The target is an antibiotic biosynthesis monooxygenase from Actinomycetes. The site in question spans strands, helices and loops, combining a hydrophobic patch with many acidic side chains.

Target sequence: MILVVFRSRFSEQYDHEYETTEDYLAKKVRAVYGDDLVQVKNYETEDGERLALVWWRDPETLARWRADVEHHNAQQQGKEKWYAFYELTVAEVIRTSSTLEPEAYPAP

Starting nanobody: EVQLVESGGGLVQAGGSLRLFCAASGFIVKYFGLAWLRQAPGKRREWVADISIGGKTNYADSVKDRFTISRDNAKNTVSLQMNSLKPEDTAIYFCARRRGPMFGQPSDGDDKYNYWGQGTQVTVSS

The two are predicted to dock like this:
Amino acid sequence: MILVVFRSRFSEQYDHEYETTEDYLAKKVRAVYGDDLVQVKNYETEDGERLALVWWRDPETLARWRADVEHHNAQQQGKEKWYAFYELTVAEVIRTSSTLEPEAYPAP
Amino acid sequence: EVQLVESGGGLVQAGGSLRLFCAASGFIVKYFGLAWLRQAPGKRREWVADISIGGKTNYADSVKDRFTISRDNAKNTVSLQMNSLKPEDTAIYFCARRRGPMFGQPSDGDDKYNYWGQGTQVTVSS
């Protein structure tokens, strides 16, 4: 399982072209790659920094999404005009522990 | 806690003017896109106007040249100046905060707005 951590902030050059592109890509990623999206969580700070946490079941599906030509072209537009900054971290999940869904215990 | 509180609604004659205000708390308005939407009785909510982080404004065709959205960063408010009001402008008006970008990553929803006010009624009589 892969966790993607995305930090970003809008630039002053944000516009409606961004919204059209995001709407299209959001539909595409769910339609084409969505079987391997385990969970998505989004958070925003008071001063406009956005944090996205995305769990991917399969690193090969994530690699296909990263190589997607339409996704790649949109990322270049983001770097040039829509983001003040962004930071992308890709990590392998070693362990999860959570109260949201109890782990199965025990299997002696 | 993020809150948006609308005010300034009321009854006005056709051709009149009204100014709506949206007071924001729990976030700093200059770092977010903000919008006004409206819902007439028996209709779906429709977008009216928005203002970007950089101050660029956009308007629905039905209100263009009559309505002006603006932002006051010192007061942490957004407002909607409505001129030349028509009976078809009668609706509940909502202030909304635009969801920030997750460009290149999937979103946890399709909704462009993640926080809403309770709305203020605008009634335009003929």

All structures and binding effects here come from computation, and none is an experimental result. Residues are numbered sequentially along each chain, with no antibody scheme.

The nanobody's long CDR3 loop supplies most of the starting interface, while CDR1 lies against the target's Glu46 and CDR2 against its Phe10 and Tyr14. Each mutant is made from the current lead, the best design so far, and compared with it.

The first mutant, N114P, replaces a CDR3 asparagine that hydrogen-bonds to the target's Glu44. It is predicted to boost binding and becomes the current lead. Pro114 makes no lasting contact, but the binder's Arg98 and Arg99 gain salt bridges to target Glu22, and its Ile53 meets target Glu12. Proline restricts the backbone, so the benefit may come indirectly, through the way the loop sits.

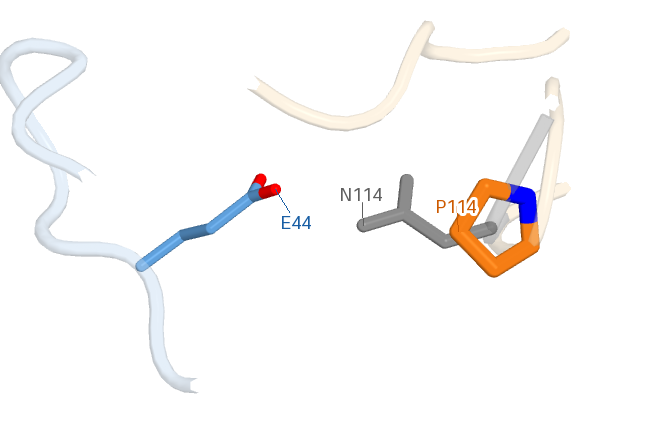
N114P beside target Glu44, with the old side chain in gray, the new one in orange and the target in blue. The close-ups each come from a single predicted structure, whose polar contacts are dashed; the text follows the consensus of the predictions, so the two can differ.

In CDR1, F32V shrinks a phenylalanine that rests against the target's Glu46 and Gly48. Predicted binding diminishes, so Phe32 stays. Valine only grazes Gly48, and is probably too short to cover this target loop as the ring does.

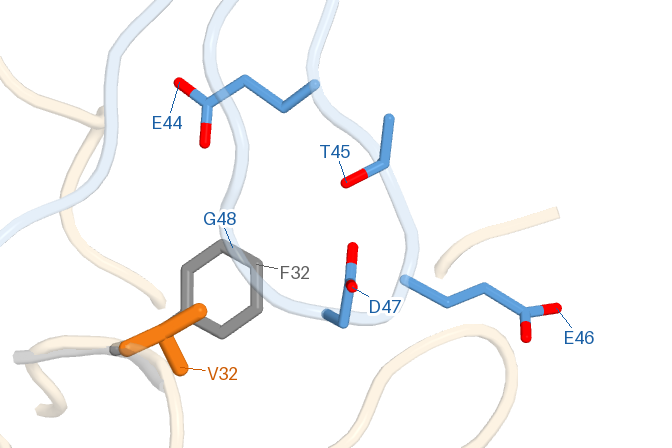
F32V with the target stretch from Glu44 to Gly48.

R99N removes a CDR3 arginine that forms a salt bridge with the target's Glu22 and lies against its Arg50. This substitution is predicted to diminish binding sharply and is dropped. No reliable bound arrangement emerges, so there are no new contacts to read. Losing both reach and positive charge near an acidic helix is one possible cause.

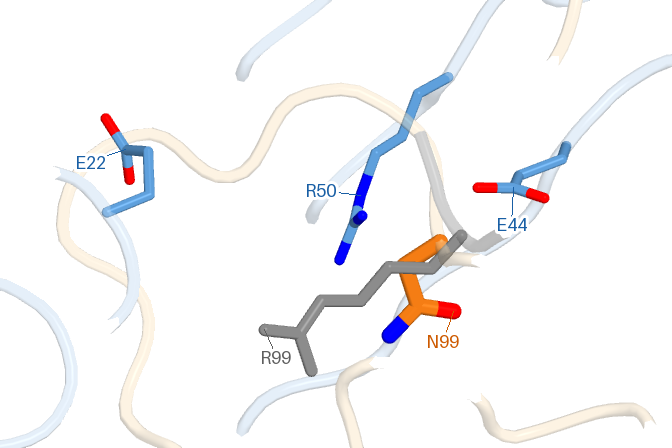
R99N with target Glu22, Glu44 and Arg50.

G54E/F103V alters a CDR2 glycine that brushes target Glu12 and a CDR3 phenylalanine nestled among target Phe6, Tyr18 and Tyr83. Together, the substitutions are expected to diminish binding, and neither is kept. Glu54 now leans on Glu12. Val103 touches the target's Tyr18, Glu22, Ala74 and Trp82 and makes a backbone hydrogen bond to Tyr83, but no longer reaches Phe6. The cost could lie in pairing acidic side chains, in taking a ring out of an aromatic cluster, or in both.

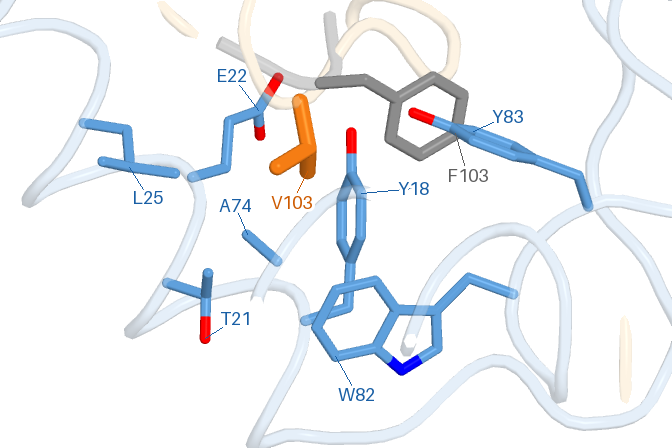
F103V among target residues including Tyr18, Glu22, Ala74, Trp82 and Tyr83.

R98H exchanges a CDR3 arginine that contacts the target's Phe10 and forms salt bridges with its Glu19 and Glu22. Modelled binding diminishes steeply, and the current lead stands. The mutant cannot be placed on the target with confidence. Histidine is shorter and mostly neutral, so it plausibly gives up the salt bridges with nothing in this mutant to compensate.

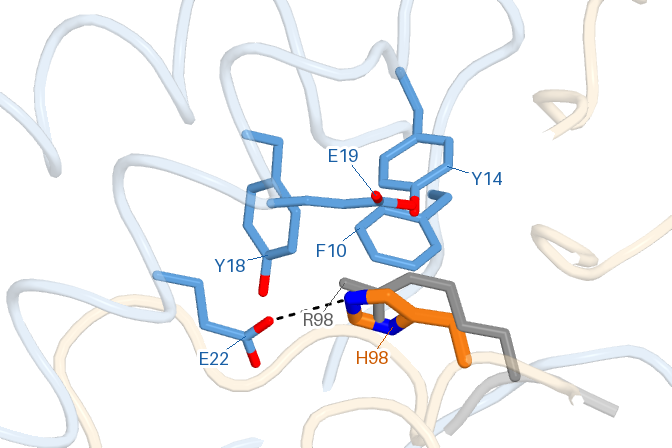
R98H with target Phe10, Tyr14, Tyr18, Glu19 and Glu22.

Back in CDR1, F27N puts a small polar side chain in place of a ring that rests on target Glu46. Predicted binding is essentially unchanged, and the current lead keeps Phe27. Asn27 has no stable partner, and the neighbouring Ile28 loses its backbone hydrogen bond to Glu46. Meanwhile, the binder's Lys56 and Asn58 gain hydrogen bonds to the target's Gln13 backbone and His16, respectively, which may offset the loss.

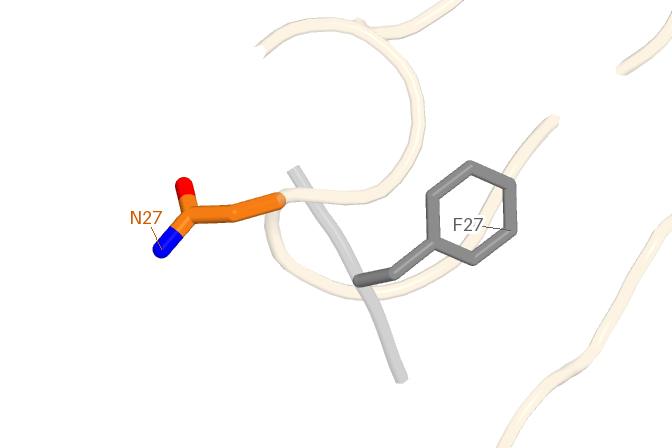
F27N, with the old binder overlaid on the new pose and no target residue near enough to draw.

S52T adds a methyl group to a CDR2 serine that sits against the target's Tyr14. The change is predicted to leave binding about where it is, and is not carried forward. Threonine touches the same tyrosine, and the binder's Ile53 picks up target Ser11. The extra methyl seems to fit without adding much.

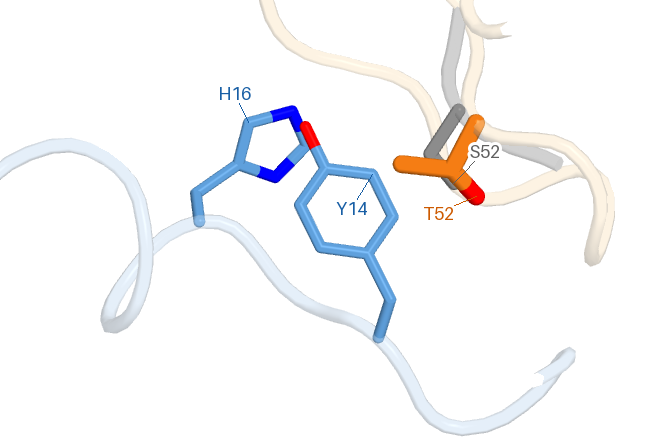
S52T beside target Tyr14 and His16.

K112R swaps one basic residue for another in CDR3, where the lysine pairs with the target's Glu19 and Asp23. Computed binding holds steady, and Lys112 remains. Arginine makes the same salt bridges, suggesting that the charge matters more here than the group carrying it.

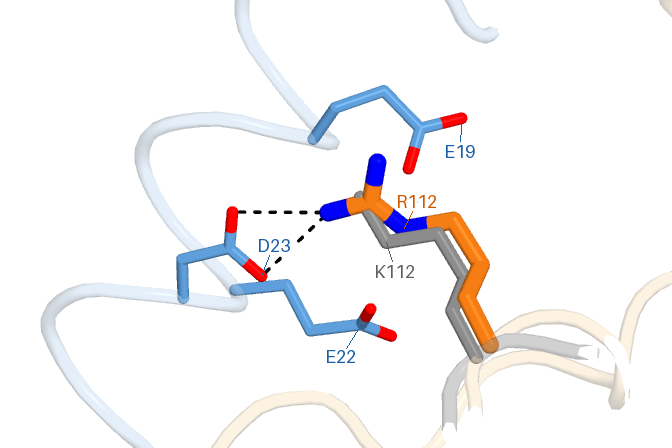
K112R with target Glu19, Glu22 and Asp23.

Q105F replaces a CDR3 glutamine that lies against target Phe6. The mutant is predicted to diminish binding and is set aside. The new ring contacts the target's Val54, Trp56 and Trp65 instead, while the binder's adjacent Pro106 loses its hold on target Leu37 and Val40. A hydrophobic ring suits these partners chemically, but making room for it may disturb packing that is already useful.

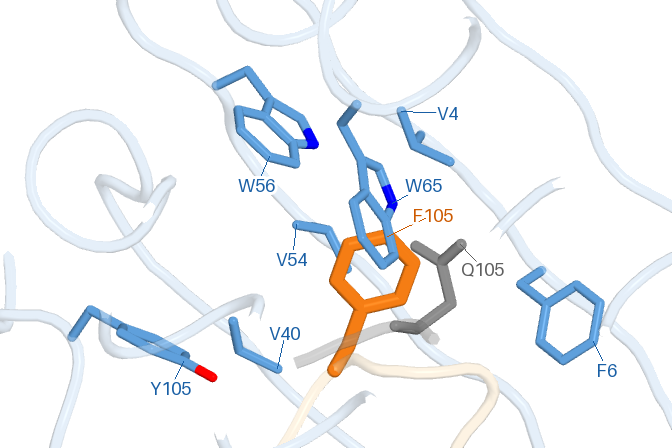
Q105F among target residues including Phe6, Val40, Val54, Trp56 and Trp65.

Further along CDR3, D108Y changes an aspartate that touches the target's Val40 and Asn42 and hydrogen-bonds to both the backbone and side chain of that asparagine. Binding is expected to diminish, so Asp108 is retained. Tyrosine keeps the Val40 contact and reaches the target's own Pro108, but the bonds to Asn42 disappear. Added bulk appears to be a poor trade for a short, well-placed polar group.

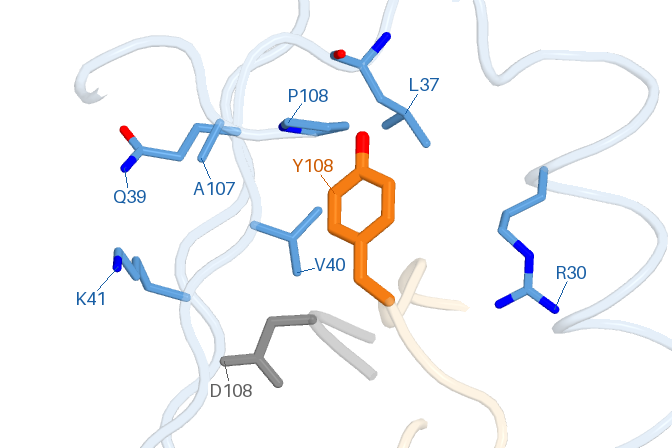
D108Y with target residues including Arg30, Val40, Lys41 and Pro108.

G104V gives a side chain to a CDR3 glycine whose backbone hydrogen-bonds to target Trp65. The prediction is diminished binding, and the glycine stays. Val104 only skims Trp65, with the hydrogen bond gone. Glycine allows backbone shapes that a branched residue resists, and the loop may need that freedom here.

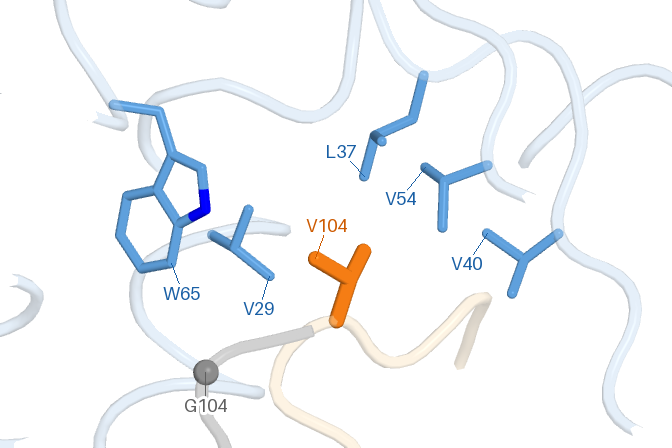
G104V, with the old binder overlaid on the new pose, near target Val29, Leu37, Val40, Val54 and Trp65.

R98Y puts a tyrosine in place of the CDR3 arginine that engages the target's Phe10, Glu19 and Glu22. It is predicted to diminish binding and is not adopted. Tyr98 rests on Glu19 but cannot form salt bridges, and the binder's Gly100 and Pro101 lose backbone hydrogen bonds to target Glu44 and Arg50. New contacts from binder Trp47 and Asp50 to target His16 apparently do not cover those losses.

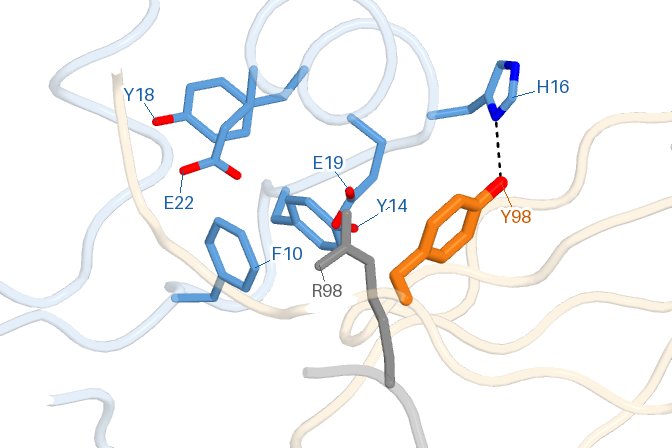
R98Y with target Phe10, Tyr14, His16, Tyr18, Glu19 and Glu22.

S52L places a larger, hydrophobic side chain where the CDR2 serine meets target Tyr14. Modelled binding stays about level, leaving the current lead in place. Leucine extends across the target's Tyr14, Asp15 and His16, and nearby CDR2 residues gain contacts there too. The binder's Asp108 loses a hydrogen bond to target Asn42, though the contacts do not clearly explain why the wider footprint brings no gain.

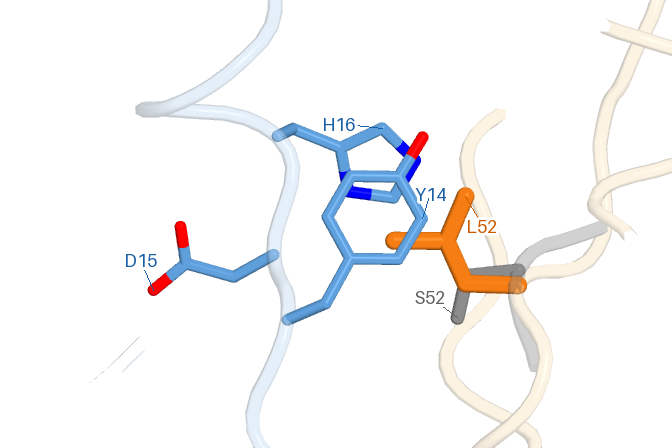
S52L beside target Tyr14, Asp15 and His16.

R97N/D110N neutralizes two CDR3 residues: Arg97, which forms a salt bridge with target Glu44, and Asp110, which forms one with target Arg30. The pair is predicted to diminish binding and is discarded. Neither asparagine finds a steady partner, and the binder's Arg99 also loses its bridge to target Glu22. Lost charge pairing is the likely cause, but it cannot be assigned to either substitution alone.

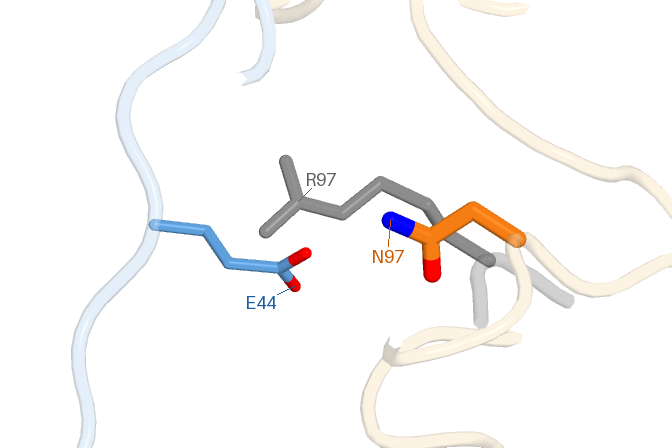
R97N beside target Glu44.

S52F/R98H changes both the CDR2 serine next to target Tyr14 and the CDR3 arginine that contacts target Phe10, Glu19 and Glu22. This combination is predicted to boost binding and becomes the current lead. Phe52 spreads over the target's Tyr14, Asp15, His16 and Glu19, His98 hydrogen-bonds to Glu19, and the binder's framework residue Trp47 settles against His16.

Since R98H alone is strongly unfavorable in the predictions, Phe52 makes the difference when histidine is present. Perhaps the broad ring supplies packing that replaces the salt bridges, while the shorter histidine leaves it room near Glu19. S52F is not tested alone, so whether it needs His98 is unknown.

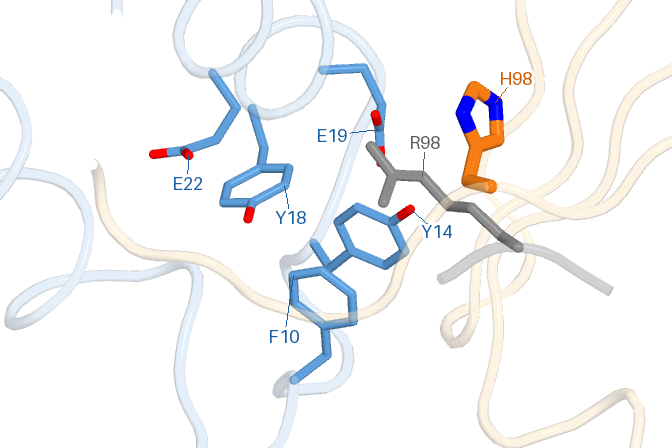
R98H, as part of S52F/R98H, with target Phe10, Tyr14, Tyr18, Glu19 and Glu22.

P114N returns the CDR3 proline, which has no lasting target contact, to the original asparagine. The substitution is predicted to boost binding, and this mutant takes over as the current lead. Asn114 regains its hydrogen bond to target Glu44. The binder's Phe27, Asp50 and Lys56 gain packing against target Glu46, His16 and Asp15, respectively, although His98 loses its hydrogen bond to target Glu19. Because the opposite swap is favored alongside Ser52 and Arg98, the preference at position 114 seems to depend on the rest of the interface.

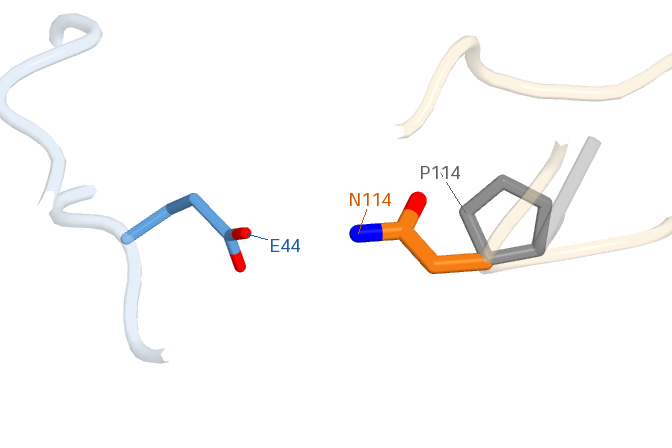
P114N beside target Glu44.

This last mutant is the best of the series. It differs from the start only by S52F/R98H, yet it is predicted to bind far better, with a confidently modelled interface.

Final nanobody: EVQLVESGGGLVQAGGSLRLFCAASGFIVKYFGLAWLRQAPGKRREWVADIFIGGKTNYADSVKDRFTISRDNAKNTVSLQMNSLKPEDTAIYFCARHRGPMFGQPSDGDDKYNYWGQGTQVTVSS

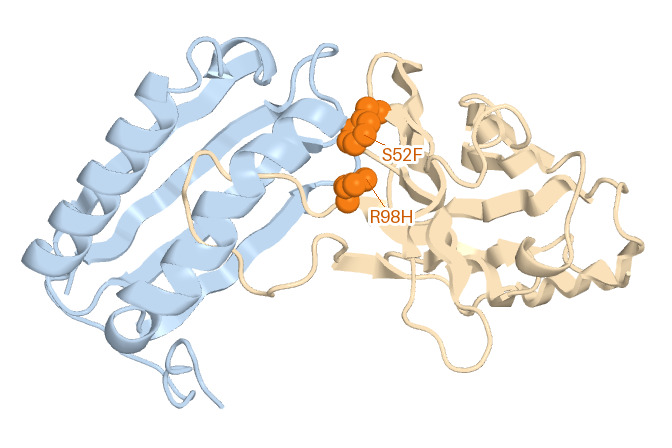
The final complex, with the target in pale blue, the binder in pale orange and the side chains changed by S52F/R98H as orange spheres.

For this target, the predictions favor a CDR3 that combines close packing with precise polar contacts. That means glycine at binder position 104 for the backbone bond to target Trp65, glutamine at 105 beside a well-seated Pro106, and aspartate at 108 to engage target Asn42. Arginine is strongly preferred to asparagine at 99, while either lysine or arginine serves at 112. The binder's Phe103, Arg97 and Asp110 are reasonable to keep, though each is changed only within a double mutant.

Outside CDR3, the predictions favor aromatic rings lying across the target's surface: Phe32 against target Glu46 and Gly48, and Phe52, paired with His98, against the target's Tyr14 to His16 stretch. Binder position 27 is more forgiving. They disfavor shrinking Phe32, adding bulk at 104, 105 or 108, and removing Arg98 without compensation. Positions 52, 98 and 114 are best judged together, since a substitution predicted to diminish binding in one setting can belong to the best design in another.